How does a binder grip a helical surface where histidines, asparagines and charged side chains mingle with a tryptophan and a few aliphatic groups? Polar atoms give up water when buried and need suitable partners in return, while nonpolar ones need a close fit. This site on the dATP triphosphohydrolase of Acinetobacter phage SH-Ab 15497 posed both problems to a nanobody. All structures and binding effects here were computed rather than measured, and may be mistaken.

Target sequence: MDKLNIRDILRAQDVTRWQIVRTKKQSVAEHTFAVQAVLMRLVPLLISTYTAPMKVGFEERLLCECIMGAFWHDIPEVITGDIASPVKRLIRDGGDITPLDDLEKKVDPAFIKCYTAAKPLTLAIIKCADLMEMVYHLNEYGDQRANSHSWRVQHGINNAFHEHIHNCSENFPAFKWDVAHGLLIEMLDPSQETDIDSIVNGI

Starting nanobody: QLQLVESGGGLVQAGGSMRLSCAASGSDRLYNVGWHRQAPGKQRELVAAIQDIITNYDDSVKGRFTISRDNTKNTVYLQMNSLKVEDTAVYYCARPVGERKGDLYWGQGTQVTVSS

Numbering runs sequentially along each chain, without an antibody scheme. Each candidate was built from and compared with the best design so far, called the template. Mutations were always in the binder, whose recognition loops are CDR1, CDR2 and CDR3.

The first candidate changed I to V at position 54 in CDR2, where isoleucine only grazed target N139, Q154 and L188. The short version: likely no change in binding. Valine was similarly peripheral, brushing target N139, Q144 and W151, so the missing carbon had probably contributed little. The template kept I54.

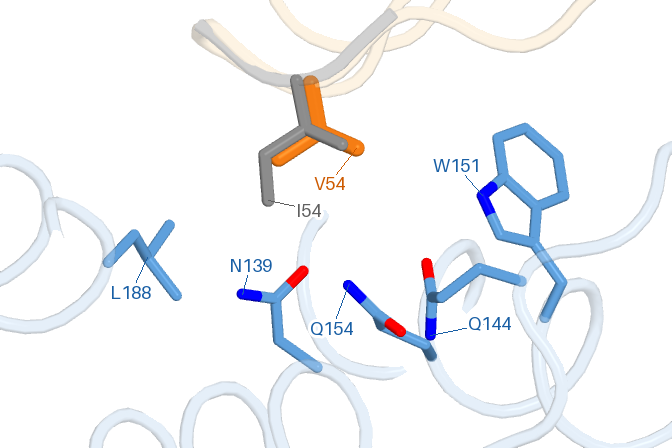
I to V at position 54 near target N139, Q154 and L188, with the old side chain gray, the new one orange and target residues blue. Each close-up shows one of several predicted models, with close polar atoms joined by dashes; the text goes by what most predictions agree on, which may be fewer bonds.

In CDR3, K to P at position 101 replaced a lysine that scarcely reached target H149. Introducing it gave a large improvement in predicted binding, and this candidate became the template. Proline rested against target R152 and V153, while binder P96 gained a backbone hydrogen bond to target N159. Proline's ring restricts the backbone, so it may have both supplied packing and steadied the loop.

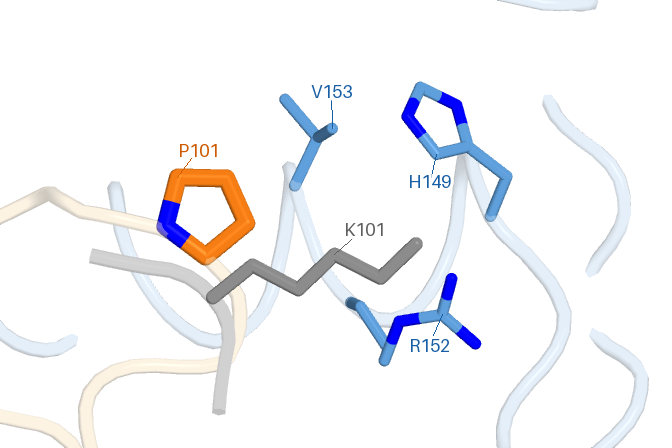
K to P at position 101, with target H149, R152 and V153.

I to N at position 53 put an amide where a CDR2 isoleucine had leaned on target I185. When assessed, the candidate was predicted to perform like the template, which stayed. Asparagine hardly met I185, suggesting that this hydrophobic contact was dispensable. Elsewhere, target E163 traded a salt bridge with binder R95 for one with binder R29.

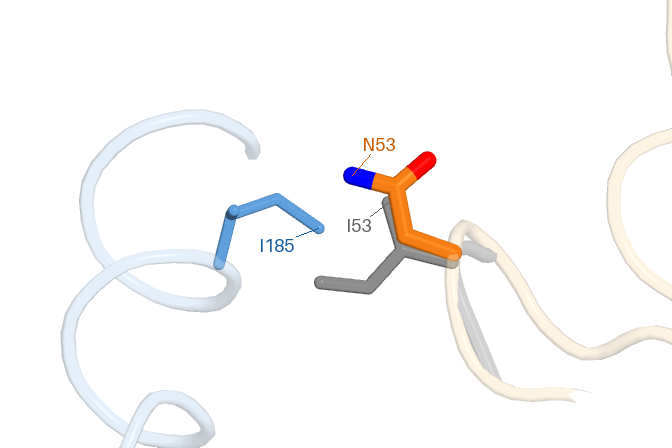
I to N at position 53, with target I185.

Y to Q at position 31 removed a CDR1 ring that lay against target H162 and H181. Should this mutation be made, the prediction ran, recognition would deteriorate, so Y31 stayed. Glutamine reached only H162, and binder Q51 rearranged its contacts. The likely cost was losing the ring's packing without forming a hydrogen bond in its place.

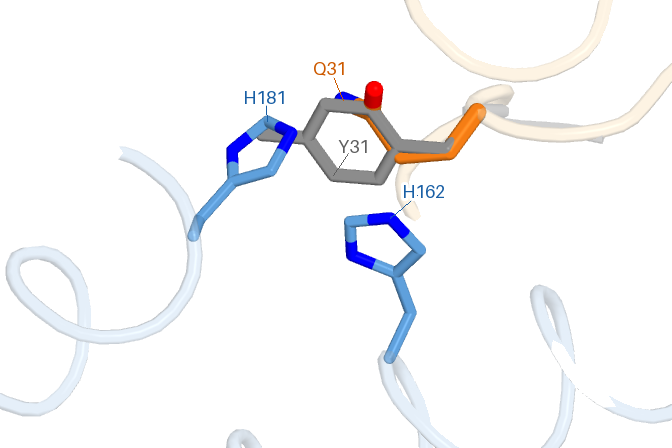
Y to Q at position 31, with target H162 and H181.

Y to L at position 31 came together with N to S at position 32. The tyrosine had covered target H162 and H181, while the asparagine touched target H155 and N159 and hydrogen-bonded to N158. In brief, binding was likely worse, and neither mutation was kept. The pose shifted: leucine settled among target H155, N158, N159 and H162, serine bonded to H155, and binder L46 and A49 left target W151. That displacement may have been costly, but neither mutation could be blamed alone.

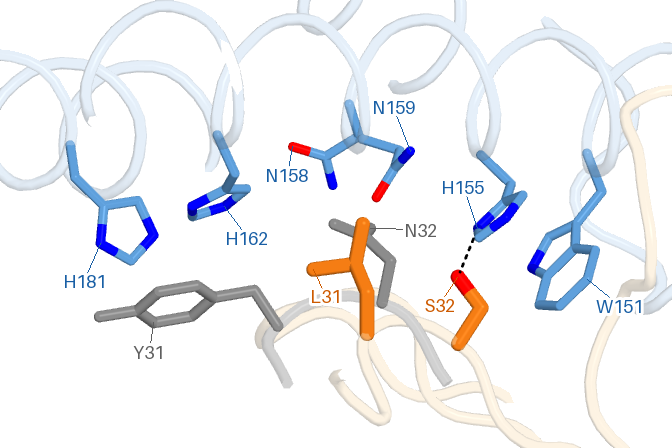
Y to L at position 31 and N to S at position 32, with target W151, H155, N158, N159, H162 and H181.

G to Q at position 34 added a side chain where a CDR1 glycine had just skimmed target H155. Its introduction brought a slight improvement in modelled binding, and Q34 entered the template. Glutamine contacted target W151 and hydrogen-bonded to H155, while binder Q51 lost its bond to the H155 backbone. Gains and losses may have nearly cancelled.

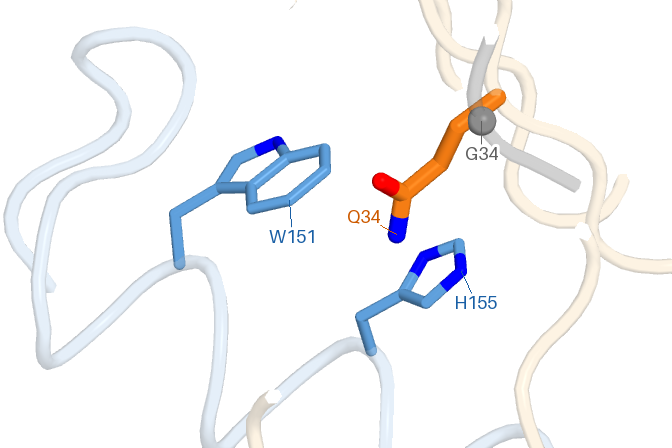
G to Q at position 34, with target W151 and H155.

Q to T at position 34 then shortened the side chain that met target W151 and H155. On assessment, predicted binding matched the template's, and Q34 remained. Threonine touched both residues without the hydrogen bond, which suggested that the bond was worth little, although contacts also changed elsewhere.

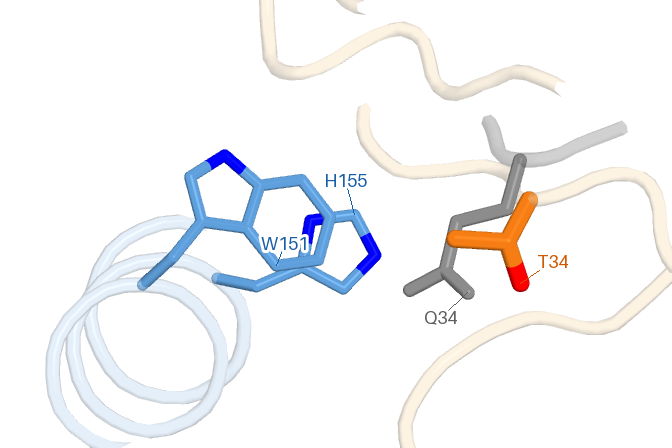
Q to T at position 34, with target W151 and H155.

D to H at position 52 replaced a CDR2 aspartate that hydrogen-bonded to target N158, H162 and H181 and touched I185. Were it made, recognition was expected to deteriorate sharply, so D52 stayed. No reliable pose emerged from which to read new contacts. A compact carboxylate can accept hydrogen bonds from several directions, an arrangement that the bulkier histidine probably could not reproduce.

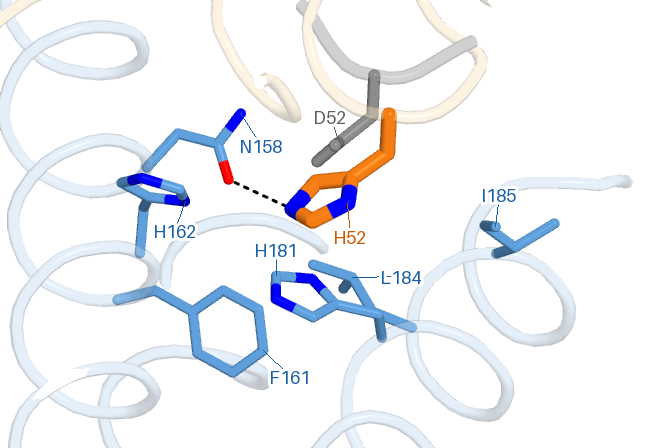
D to H at position 52, with target N158, H162, H181 and I185.

E to A at position 99 was paired with L to Y at position 104, both in CDR3. The glutamate had lain against target I157 and A160, whereas the leucine had no consistent partner. The short version: likely slightly better binding, and both mutations joined the template. Alanine only brushed target G156, I157 and A160, and tyrosine grazed target R152, but binder R95 formed a salt bridge with target E163. Removing a charge from a nonpolar patch may have helped, though the two contributions could not be separated.

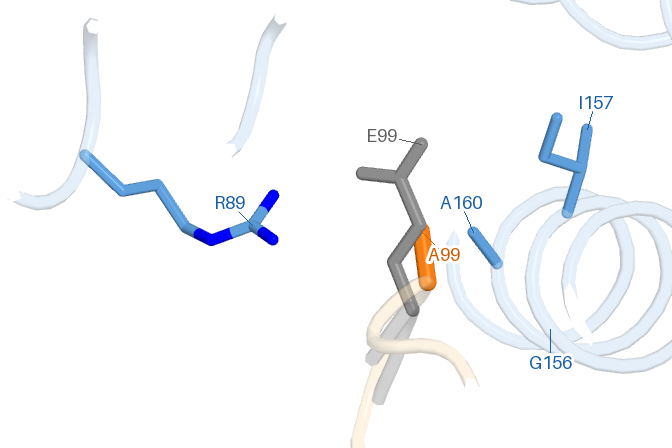
E to A at position 99, with target R89, G156, I157 and A160.

V to K at position 97 placed a charge where a CDR3 valine had marginal contact with target N159. Introducing it produced no real shift in predicted binding, and V97 was retained. Lysine was just as detached, and its charge could presumably stay in water.

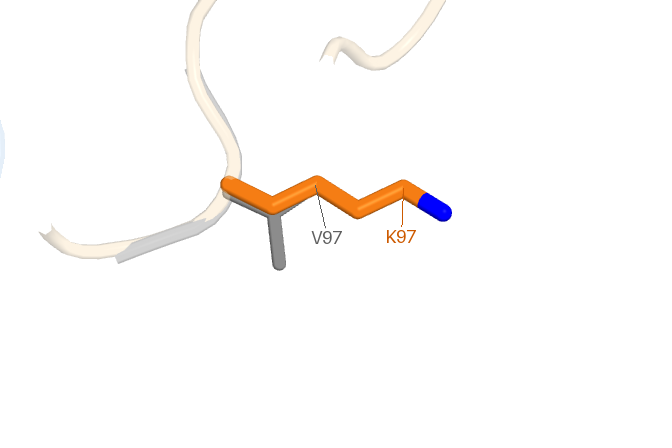
V to K at position 97, with no target residue near enough to draw.

N to Q at position 32 accompanied G to T at position 98. The asparagine had nestled against target H155 and N159 while bonding to N158, and the CDR3 glycine's backbone had bonded to N159. When assessed, the candidate fell far below the template in predicted binding and was dropped. It could not be placed with confidence. A longer amide might have overshot its partner, or branched threonine might have distorted the loop.

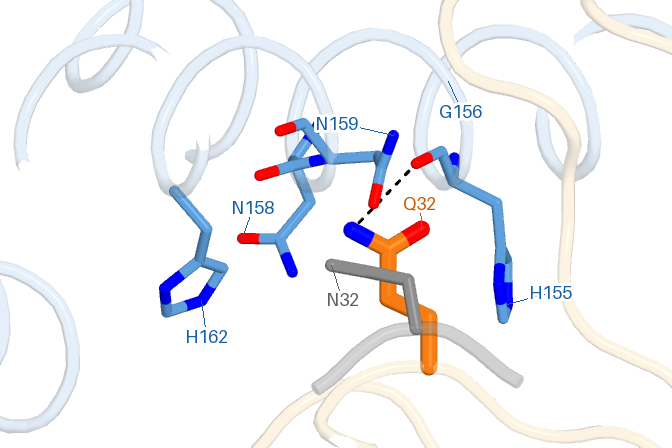
N to Q at position 32, with target H155, N158 and N159.

N to Y at position 32 and Q to F at position 51 exchanged two amides for aromatic rings. Binder N32 had hydrogen-bonded to target N158, while Q51 in CDR2 touched that residue and bonded to target Q154. Should both be made, recognition was predicted to deteriorate greatly, and the template stood. Again there was no trustworthy pose. The rings plausibly crowded this polar stretch, though their separate effects were unknown.

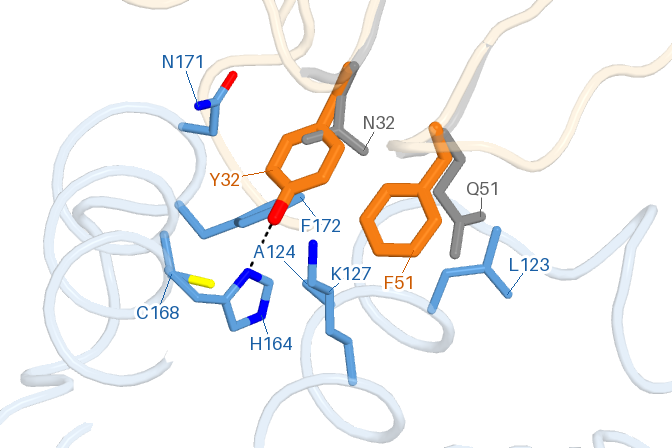
N to Y at position 32 and Q to F at position 51, with the template laid onto the candidate's pose near target L123, K127, H164 and F172.

Y to N at position 31 substituted a short amide for the ring on target H162 and H181. Put briefly, binding was likely unchanged, and Y31 stayed. Asparagine lost H181 but hydrogen-bonded to H162, which glutamine had not done in an earlier template. That bond may have compensated for the missing ring.

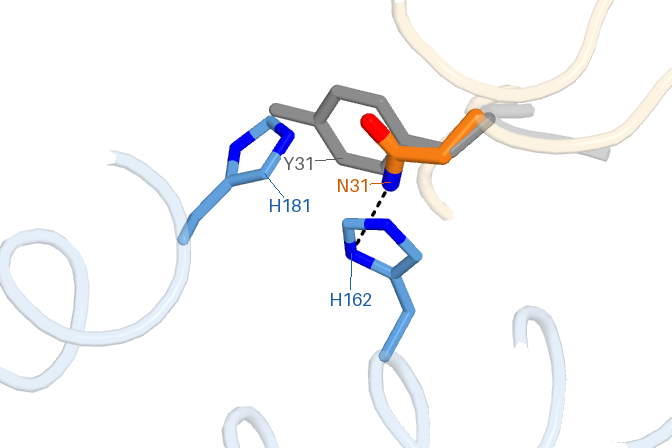
Y to N at position 31, with target H162 and H181.

Q to F at position 51 was next combined with A to P at position 99. The glutamine had engaged target Q154 and N158, and the alanine had lightly touched target G156, I157 and A160. Introducing the pair gave a steep decline in computed binding, so neither was adopted. Phenylalanine lay against target Q154, H155 and N158, and proline against A160. The hydrogen bond to Q154 disappeared, and binder N32 lost its hold on N158, bonding to H155 instead. Disruption of this polar network was a plausible cause, but proline could also have contributed.

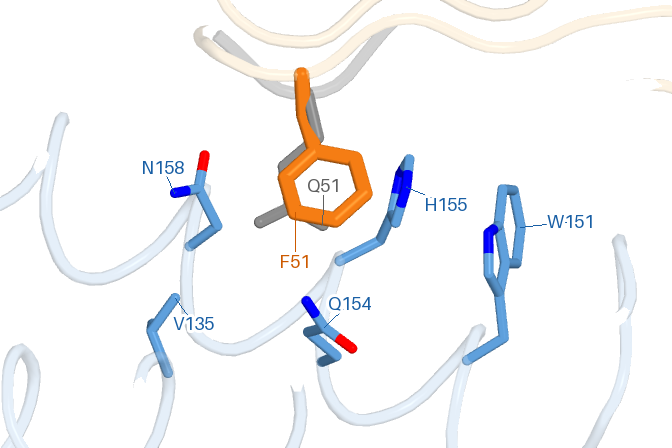
Q to F at position 51, with target Q154, H155 and N158.

Q to G at position 34 removed the side chain that touched target W151 and bonded to H155. Once assessed, the candidate was predicted to outperform the template slightly, and replaced it. Glycine hardly reached H155, while binder N56 gained a hydrogen bond to the backbone of target Q144. The contacts did not explain why opposite mutations each gave a small gain, although positions 99 and 104 had changed in between.

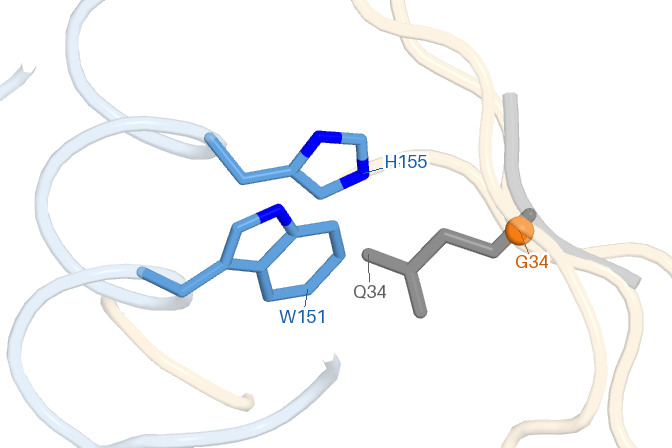
Q to G at position 34, with target W151 and H155.

That candidate was the best overall, with a confidently modelled interface and far better predicted binding than the start. It carried E to A at position 99, K to P at position 101 and L to Y at position 104.

Final nanobody: QLQLVESGGGLVQAGGSMRLSCAASGSDRLYNVGWHRQAPGKQRELVAAIQDIITNYDDSVKGRFTISRDNTKNTVYLQMNSLKVEDTAVYYCARPVGARPGDYYWGQGTQVTVSS

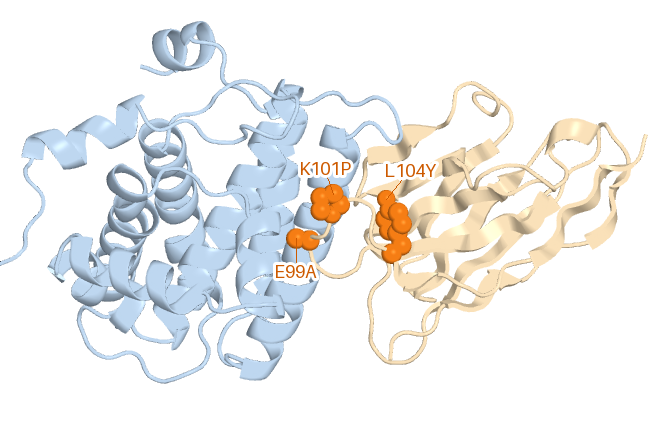
The final complex, with the target pale blue, the binder pale orange and the changed side chains A99, P101 and Y104 as orange spheres.

The predictions favored a polar center with close packing around it. At the center, binder D52 offered a compact carboxylate to target N158, H162 and H181, while the amides of binder N32 and Q51 met the target helix from Q154 to N159. In CDR3, proline at 101 against target R152 and V153 gave the clearest gain. Nearby, the backbones of binder P96 and G98 bonded to target N159, and binder R95 paired with target E163. Binder L46, A49 and N56 covered target W151, though they were never varied.

Position 31 accepted tyrosine or asparagine better than glutamine, and A99 with Y104 was mildly preferred as a pair. Positions 34, 53, 54 and 97 tolerated the alternatives tried. The predictions argued against histidine at 52 and, with the caution owed to paired mutations, against resizing N32, putting an aromatic ring at 51 or giving G98 a branched side chain.